Q: The target is a DUF192 domain-containing protein from Candidatus Beckwithbacteria.

Target sequence: MKISRADSEAERRLGLSGRESMPKNEGMLFIFDRPGRYAFWMKGMKFPLDFIWIAGDKITEITGKVGIDQMNLRPQQPVDKILEVNSGWAAEHQIKIGDTVKYESVSN

Starting antibody Fv: VH: QVQLVQSGAEVKKPGSSVKVSCKASGGTHNYYFIHWVRQAPGQGLEWIGRIDMSDGDTNYNQKFKGRATITADKSTSTAYMELSSLRSEDTAVYYCAQSDVRYFPAFDYWGQGTLVTVSS VL: QIQLTQSPSSLSASVGDRVTITCSASSSLEDVYWYQQKPGKAPKAWIYYTDHLESGVPSRFSGSGSGTDYTLTISSLQPEDFATYYCQQYDPFTSTFGGGTKVEIK

Predicted starting complex, target first:
């Protein structure tokens, strides 16, 4: 999977808003410097997403099939990373709570 | 770097209207809110309303509904706030501020403020 | 509409003092935001999501709270910290600010 990172304020602000679609095996990773129950909302999105909530290197929650009308989406427990993927991707790849996430840089 | 530049100070008579502008620059897209916040002399901050710069969607503080009108010109990245039926109590510094629409950070960028003085 | 009550409305303190400012909401909130404002300047975002410091905010600042009761704390007051601090709530539709707490030199 190819992942874009959003670990600056400007990058977090952009996100996936305004895009018509996203390639099936791409995602957006939001990285925060502290755990929090970060609220997200689908305003400006043109396609649905799965939200994969991550604390450290562990997936702690998955919110699937989030529609473009969703407002004020939060994890139940604090997280420091959020991965947005196309709706249905998490189920298709059998992503589960407790799975370990490994982060690897891609040099160009 | 996002910058918000507001129009200059205004002196108005009671019963008239004022329209303050807020031009955003340095950003790469229009998927953000512009909020309007005022501060009367020696007083606190008071939220007036906001507009989504991408689609024109607005919401107002009920106190100002019917007197405040917030609009946007997407082609110039400029938001406007018009306040009608001015009274002396409307004398304040009027700020614009930007926030994200996808998640709820603080109002991270503020304009320099526009002093509106309402006097007879 | 949610009301935010800040306490105290003003305080005098010396450099080095520990300062605590409170913000009480009329109904339960998920998070509170804090702003610092110096005279003649626009407010600056200071703390978001209750306890996350904005970039460049010194570590002597901290935020805490839940439900209806939130605090901003300065562990050891410095000369540059004399300002007015505002708490804020907001959601996708509305926003409310507290009345502010002015921190002055004793």
């Amino acid at each position: 999977m190819k992942i874009s990172r959003a670990d600056s304020e400007a990058e977090r602000r952009l996100g996936l808003s305004g895009r018509e679609s996203m390639p099936k095996n791409e995602g957006m990773l939001f990285i925060f410097d502290r755990p929090g129950r970060y609220a997200f909302w689908m305003k400006g999105m043109k396609f649905p997403l799965d939200f994969i909530w991550i604390a450290g290197d562990k997936i702690t929650e998955i919110t699937g099939k989030v529609g473009i009308d969703q407002m004020n989406l939060r994890p139940q427990q604090p997280v420091d990373k959020i991965l947005e993927v196309n709706s249905g991707w998490a189920a298709e790849h059998q992503i589960k709570i407790g799975d370990t996430v490994k982060y690897e840089s891609v040099s160009n | 770097q996002v910058q918000l530049v507001q129009s200059g100070a205004e002196v108005k008579k009671p019963g008239s209207s004022v329209k303050v502008s807020c031009k955003a620059s340095g950003g790469t897209h229009n998927y953000y809110f512009i909020h309007w916040v005022r501060q009367a002399p020696g007083q606190g901050l008071e939220w007036i309303g906001r507009i989504d710069m991408s689609d024109g969607d607005t919401n107002y503080n009920q106190k100002f509904k019917g007197r405040a009108t917030i609009t946007a010109d997407k082609s110039t990245s400029t938001a406007y706030m018009e306040l009608s039926s001015l009274r002396s109590e409307d004398t304040a510094v009027y700020y614009c501020a930007q926030s994200d629409v996808r998640y709820f950070p603080a109002f991270d960028y503020w304009g320099q403020g526009t002093l509106v003085t309402v006097s007879s | 509409q949610i009301q935010l009550t800040q306490s105290p409305s003003s305080l005098s303190a010396s450099v080095g003092d520990r300062v605590t400012i409170t913000c009480s909401a009329s109904s339960s909130l998920e998070d509170v935001y804090w702003y610092q404002q110096k005279p003649g300047k626009a407010p600056k975002a200071w703390i978001y999501y209750t306890d996350h410091l904005e970039s460049g905010v010194p570590s002597r600042f901290s935020g805490s709270g839940s439900g209806t009761d939130y605090t901003l704390t300065i562990s050891s007051l410095q000369p540059e910290d004399f300002a007015t601090y505002y708490c804020q709530q907001y959601d996708p539709f509305t926003s409310t600010f507290g009345g502010g707490t002015k921190v002055e030199i004793k």

A: All structures and binding outcomes here are computer predictions, not measurements.

Q: Numbering each chain sequentially, with H: and L: marking the antibody's heavy and light chains and target residues unprefixed, what does D to G at position H:100 do?

A: It is predicted to boost binding, and this variant becomes the working design. H:D100, in the third heavy-chain loop, rests against the target's R13. Glycine only grazes that arginine, and H:F104 loses its contact with A39. Lost contacts do not explain a gain, but glycine may let the loop bend more comfortably.

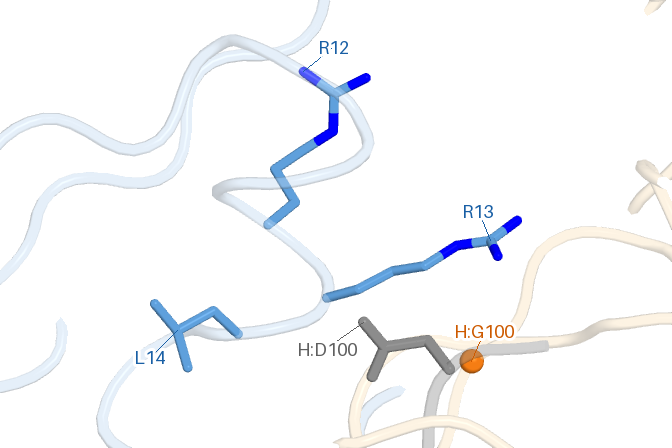
D to G at position H:100, with the old residue gray, the new one orange and target residues R12, R13 and L14 blue. Only one of the repeated predictions is pictured each time, with dashes for its possible hydrogen bonds; a bond that most other predictions lack is treated as absent in the text.

Q: What about combining S to Y at position H:99, D to N at position L:31 and Y to F at position L:49?

A: That variant comes out far behind in the prediction, with no reliable placement on the target. Beforehand, H:S99 brushes R13, L:D31 forms a salt bridge with R74, and L:Y49 lies against Y38 and A39. Added bulk, a lost charge or a missing hydroxyl could each matter, but their effects cannot be separated.

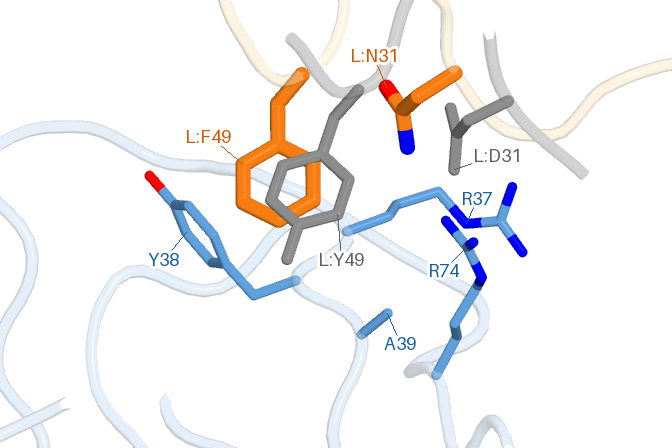
Y to F at position L:49 and D to N at position L:31, near target R37, Y38, A39 and R74.

Q: How does Y to L at position H:103 fare?

A: Predicted binding is about the same, so tyrosine stays. H:Y103 contacts E9, R12, F32, Y38 and F40. Leucine keeps R12, F32 and F40, while L:E30 gains a salt bridge with R37. A smaller hydrophobic side chain seems adequate for this largely aromatic patch.

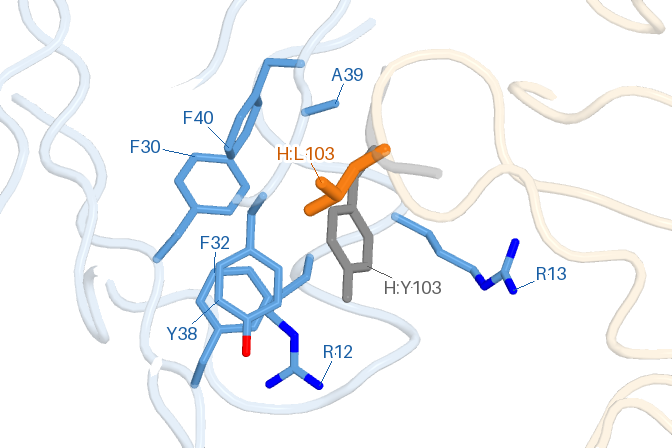
Y to L at position H:103, among target R12, F32, Y38 and F40.

Q: And Y to V at position H:31?

A: The calculation disfavors it. In the first heavy-chain loop, H:Y31 stretches across L14, S17 and G18, whereas valine reaches only L14. The shorter side chain probably leaves too much of that surface uncovered, even though H:Q98 gains a hydrogen bond to R13 and H:F104 regains A39.

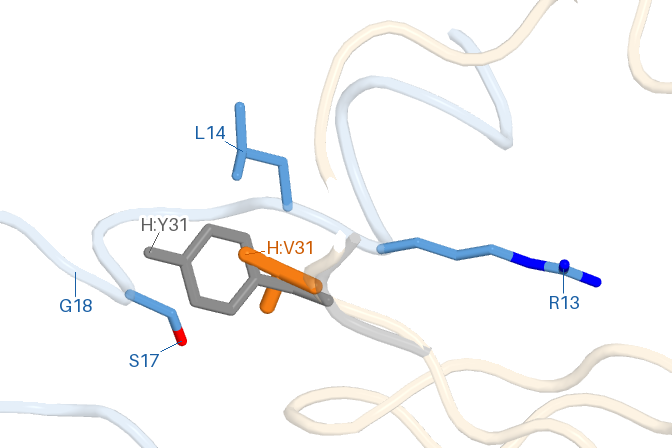
Y to V at position H:31, beside target L14, S17 and G18.

Q: What happens with F to T at position H:33?

A: Predicted binding is weaker. The ring of H:F33 lies against K43, while threonine makes no lasting target contact. An aromatic face can accommodate both the hydrocarbon stem and the positive tip of a lysine, which may be why phenylalanine suits this spot.

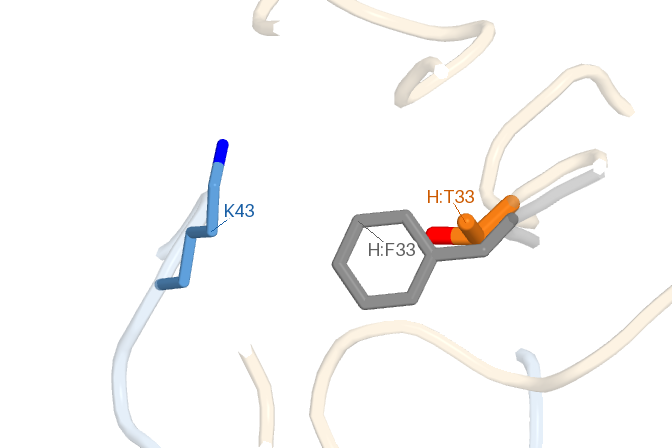
F to T at position H:33, next to target K43.

Q: What does Y to P at position H:103 do?

A: It is predicted to diminish binding sharply. The tyrosine's contacts with E9, R12, F32, Y38 and F40 give way to a complex too uncertain to interpret. Since leucine is tolerated here, the likely problem is proline's constrained backbone or short reach, more than the loss of an aromatic ring.

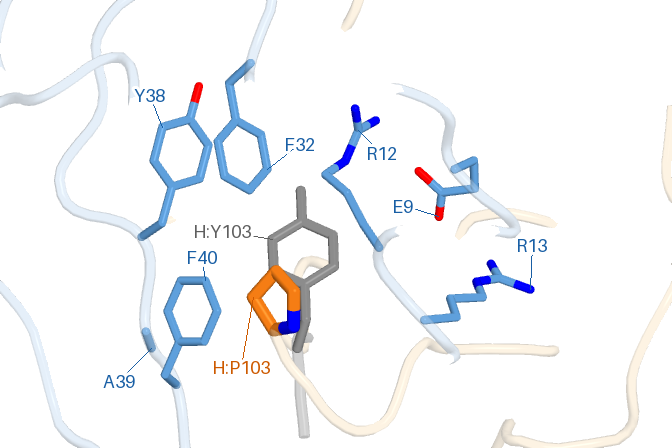
Y to P at position H:103, with target E9, R12, F32, Y38 and F40.

Q: How about H to M at position H:29?

A: It comes out behind in the prediction. H:H29 hydrogen-bonds to the backbone of A10 and leans on R13 and L14, all in a target helix. Methionine retains only L14. Elsewhere, H:Y103 gains a hydrogen bond to R12 and H:F104 meets A39, but these apparently cannot replace histidine's hold on the helix.

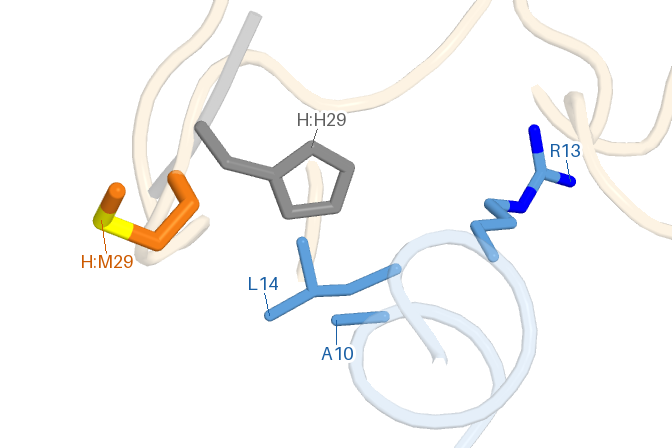
H to M at position H:29, alongside target A10, R13 and L14.

Q: Suppose Y to L at position H:31, D to R at position H:55 and L to I at position L:53 come together?

A: The calculation strongly disfavors them and yields no dependable bound structure. In the working design, H:Y31 covers L14, S17 and G18, H:D55 forms a salt bridge with K43, and L:L53 just skims R34. Putting arginine beside a lysine plausibly turns attraction into repulsion, although no single change can be assigned the loss.

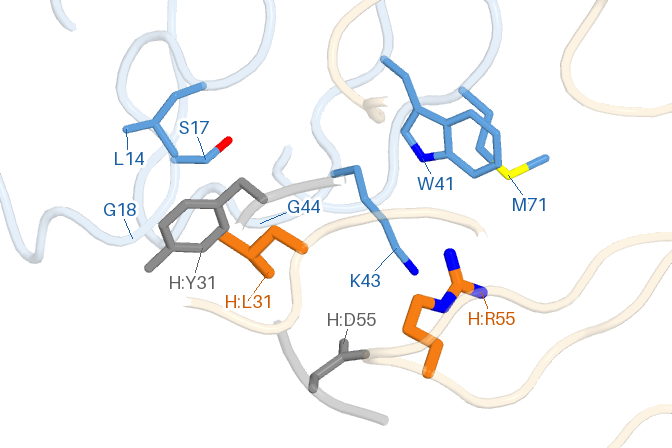
Y to L at position H:31 and D to R at position H:55, near target L14, S17, G18 and K43.

Q: Where does Y to F at position H:31 land?

A: About level in the prediction, and the working design keeps tyrosine. Phenylalanine spans the same L14, S17 and G18, suggesting that the ring does the work and the hydroxyl adds little.

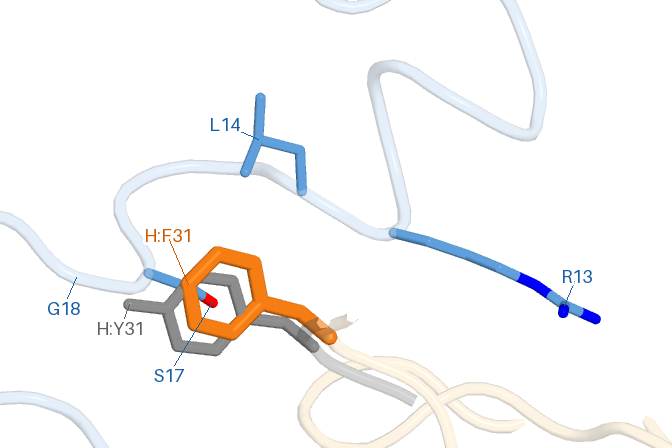
Y to F at position H:31, facing target L14, S17 and G18.

Q: And Y to Q at position H:31?

A: Predicted binding is much weaker. Glutamine still meets L14 and S17 but misses G18. A flexible polar chain is probably a poor substitute for a broad, flat ring, though the contacts do not explain why the drop exceeds valine's.

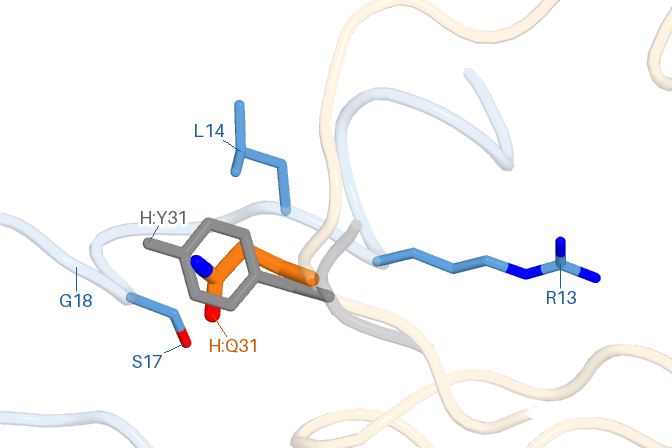
Y to Q at position H:31, with target L14, S17 and G18.

Q: What comes of F to L at position L:93?

A: The calculation favors it, and it joins H:G100 in the working design. Both side chains contact M71 from the third light-chain loop, and L:E30 gains a salt bridge with R37. Leucine may fit the flexible, hydrophobic methionine more easily. The salt bridge alone is a doubtful explanation, since it also appears with leucine at H:103 without a predicted gain.

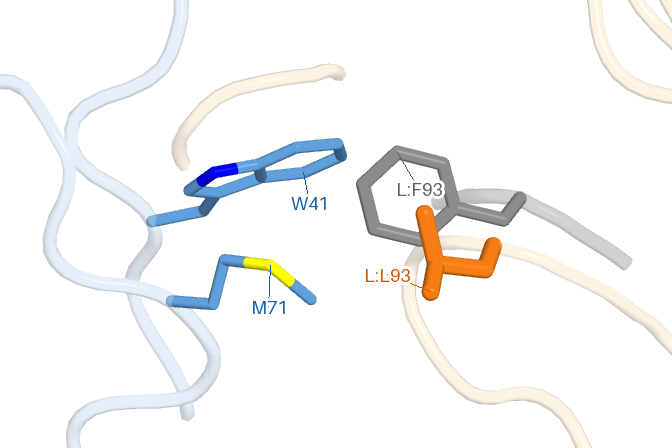
F to L at position L:93, near target W41 and M71.

Q: How does Q to R at position H:98 compare?

A: It falls behind in the prediction. H:Q98 has only glancing contact with R13, and the substitution brings another positive charge close to that target arginine. Repulsion is the likely cost.

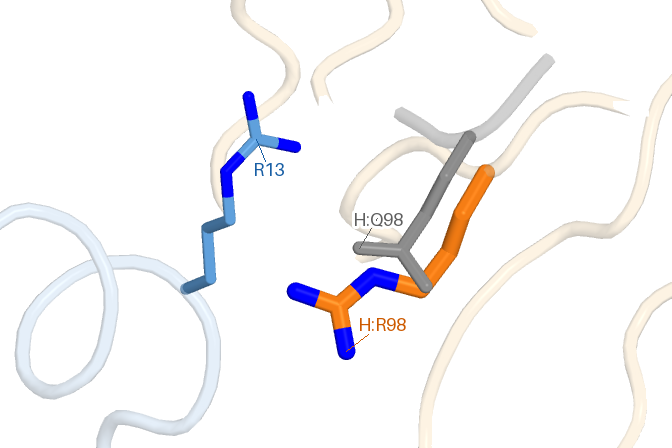
Q to R at position H:98, beside target R13.

Q: What about P to M at position H:105?

A: Predicted binding is essentially unchanged, so this variant is set aside. Proline hardly reaches E9 and R13, while methionine settles against R13. H:Y103 gains a hydrogen bond to R12 but loses Y38, and H:F104 forms a backbone hydrogen bond with A39. These shifts may offset one another.

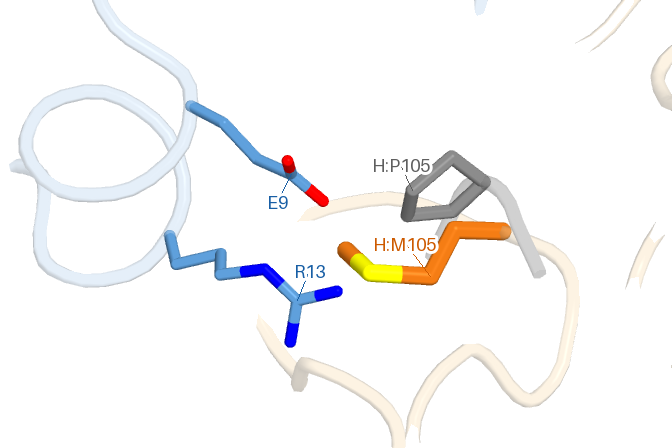
P to M at position H:105, with target E9 and R13.

Q: What does Y to H at position H:31 give?

A: Weaker predicted binding. Histidine keeps S17 but lets go of L14 and G18. Being aromatic is apparently not enough, as this smaller, more polar ring covers less of the surface than tyrosine or phenylalanine.

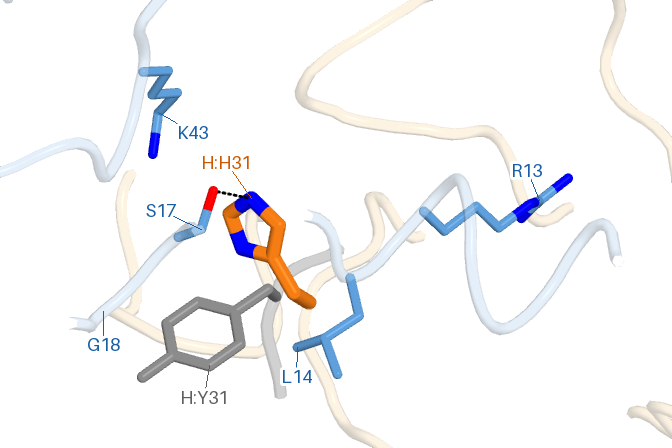
Y to H at position H:31, near target L14, S17 and G18.

Q: What if Y to L at position H:103 is combined with F to I at position H:104 and P to M at position H:105?

A: This variant comes out ahead in the prediction, and all three changes enter the working design. H:L103 keeps F32, Y38 and F40 while releasing R12. Where H:F104 touches A39 and F40, H:I104 contacts A39 and makes a backbone-to-backbone hydrogen bond with it. H:M105 has no stable target contact in place of proline's faint ones. Elsewhere, H:R102 picks up M42, and the contact between L:E30 and R74 becomes a salt bridge.

The changes at H:103 and H:105 are each neutral alone, so the gain may come from isoleucine or from the neighbors reshaping the loop together. No variant isolates the isoleucine.

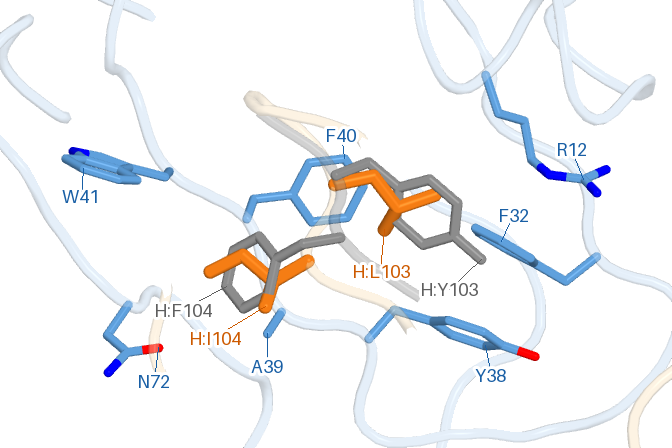
Y to L at position H:103 and F to I at position H:104, among target F32, Y38, A39 and F40.

Q: How do Y to L at position H:31, L to V at position H:103 and L to I at position L:93 fare together?

A: They are predicted to diminish binding. H:L31 holds L14 and S17 but loses G18, H:V103 trades Y38 for F30, and L:I93 adds W41 to the M71 contact. H:R102 gains S17 and loses M42, while H:D57 no longer rests against K43. Losing G18 echoes other disfavored variants at H:31, but any of these changes could contribute.

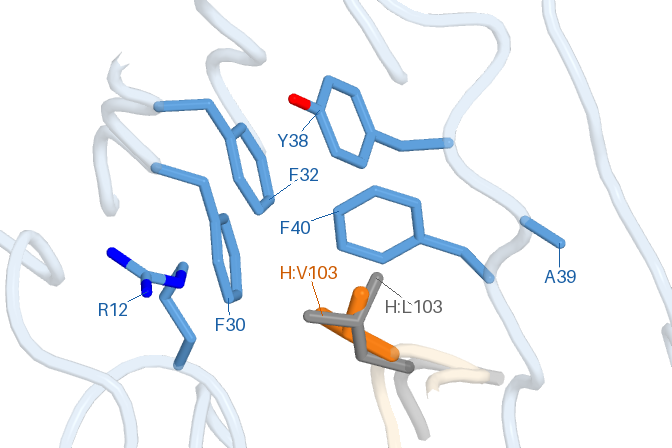
L to V at position H:103, with target F30, F32, Y38 and F40.

Q: What does Y to F at position H:31 do in this working design?

A: The calculation again finds little difference, and tyrosine remains. Either ring covers L14, S17 and G18, so the hydroxyl still looks dispensable after the changes to the other loops.

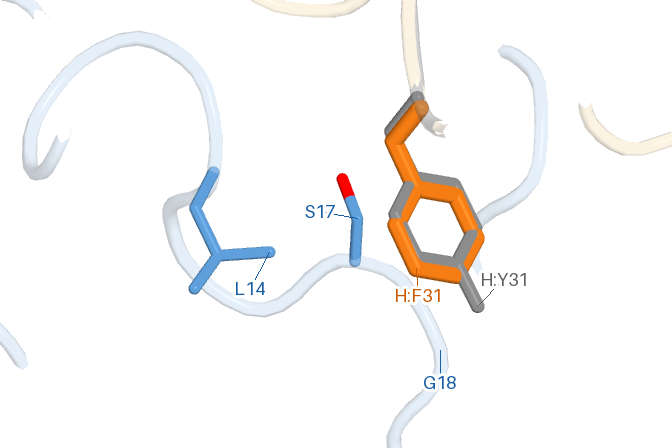
Y to F at position H:31, alongside target L14, S17 and G18.

Q: And R to Y at position H:102, with Y to R at position H:109 and P to L at position L:92?

A: The combination is disfavored by the calculation. H:R102 hydrogen-bonds to the W41 backbone through both its backbone and its side chain, touches M42 and M45, and forms a salt bridge with E84. Tyrosine keeps the backbone pairing and both methionines and adds G15, F30 and F40, but loses the side-chain bond to W41 and replaces the salt bridge with a hydrogen bond.

Meanwhile, H:R109 loses the faint contact that H:Y109 has with E9, L:L92 adds M71 alongside W41, and H:L103 gains R12. The extra contacts may fail to repay the lost charge pair, though that cause is not isolated.

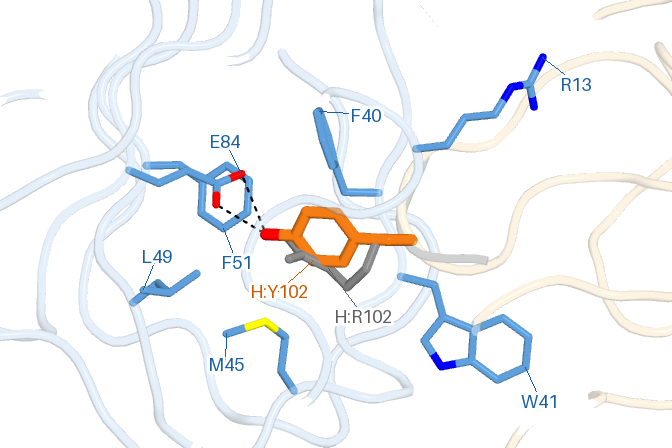
R to Y at position H:102, among target F40, W41, M45 and E84.

Q: Which design leads overall?

A: The one carrying D to G at position H:100, Y to L at position H:103, F to I at position H:104, P to M at position H:105 and F to L at position L:93. Its predicted binding is far stronger than the starting antibody's, and its interface is modelled with confidence.

Final sequence: VH: QVQLVQSGAEVKKPGSSVKVSCKASGGTHNYYFIHWVRQAPGQGLEWIGRIDMSDGDTNYNQKFKGRATITADKSTSTAYMELSSLRSEDTAVYYCAQSGVRLIMAFDYWGQGTLVTVSS VL: QIQLTQSPSSLSASVGDRVTITCSASSSLEDVYWYQQKPGKAPKAWIYYTDHLESGVPSRFSGSGSGTDYTLTISSLQPEDFATYYCQQYDPLTSTFGGGTKVEIK

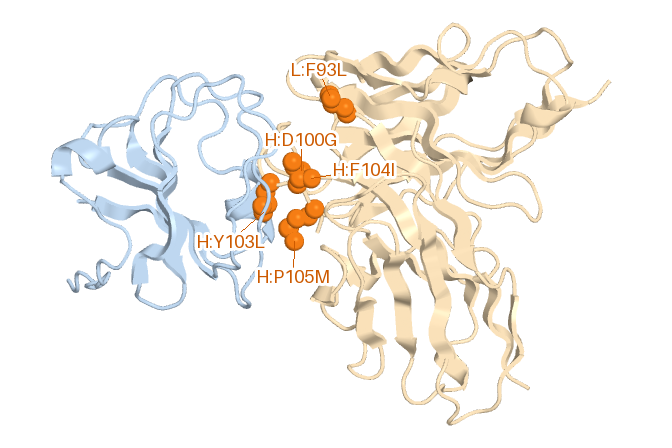
The whole final complex, with the target pale blue, the binder pale orange and side chains that differ from the start as orange spheres.

Q: What does this target want from a binder?

A: The predictions favor a third heavy-chain loop that pairs with the target backbone at A39 and W41, with H:R102 reaching E84 and a hydrophobic side chain at H:103 against F32, Y38 and F40. They prefer glycine to aspartate at H:100, and favor H:L103, H:I104 and H:M105 as a set. Around that loop, they favor tyrosine or phenylalanine at H:31, histidine at H:29 by the helix, phenylalanine at H:33 against K43, and leucine at L:93 against M71.

In the leading model, acidic residues meet the target's positive charges: H:D52, H:D55 and H:D57 surround K43, H:D108 pairs with R13, L:E30 with R37 and R74, and L:D31 with R74. None of these is varied alone, so their individual importance is uncertain.

The predictions argue against smaller or non-aromatic side chains at H:31, threonine at H:33, proline at H:103 and added positive charge near R13, and possibly near K43. More contacts alone do not ensure stronger predicted binding.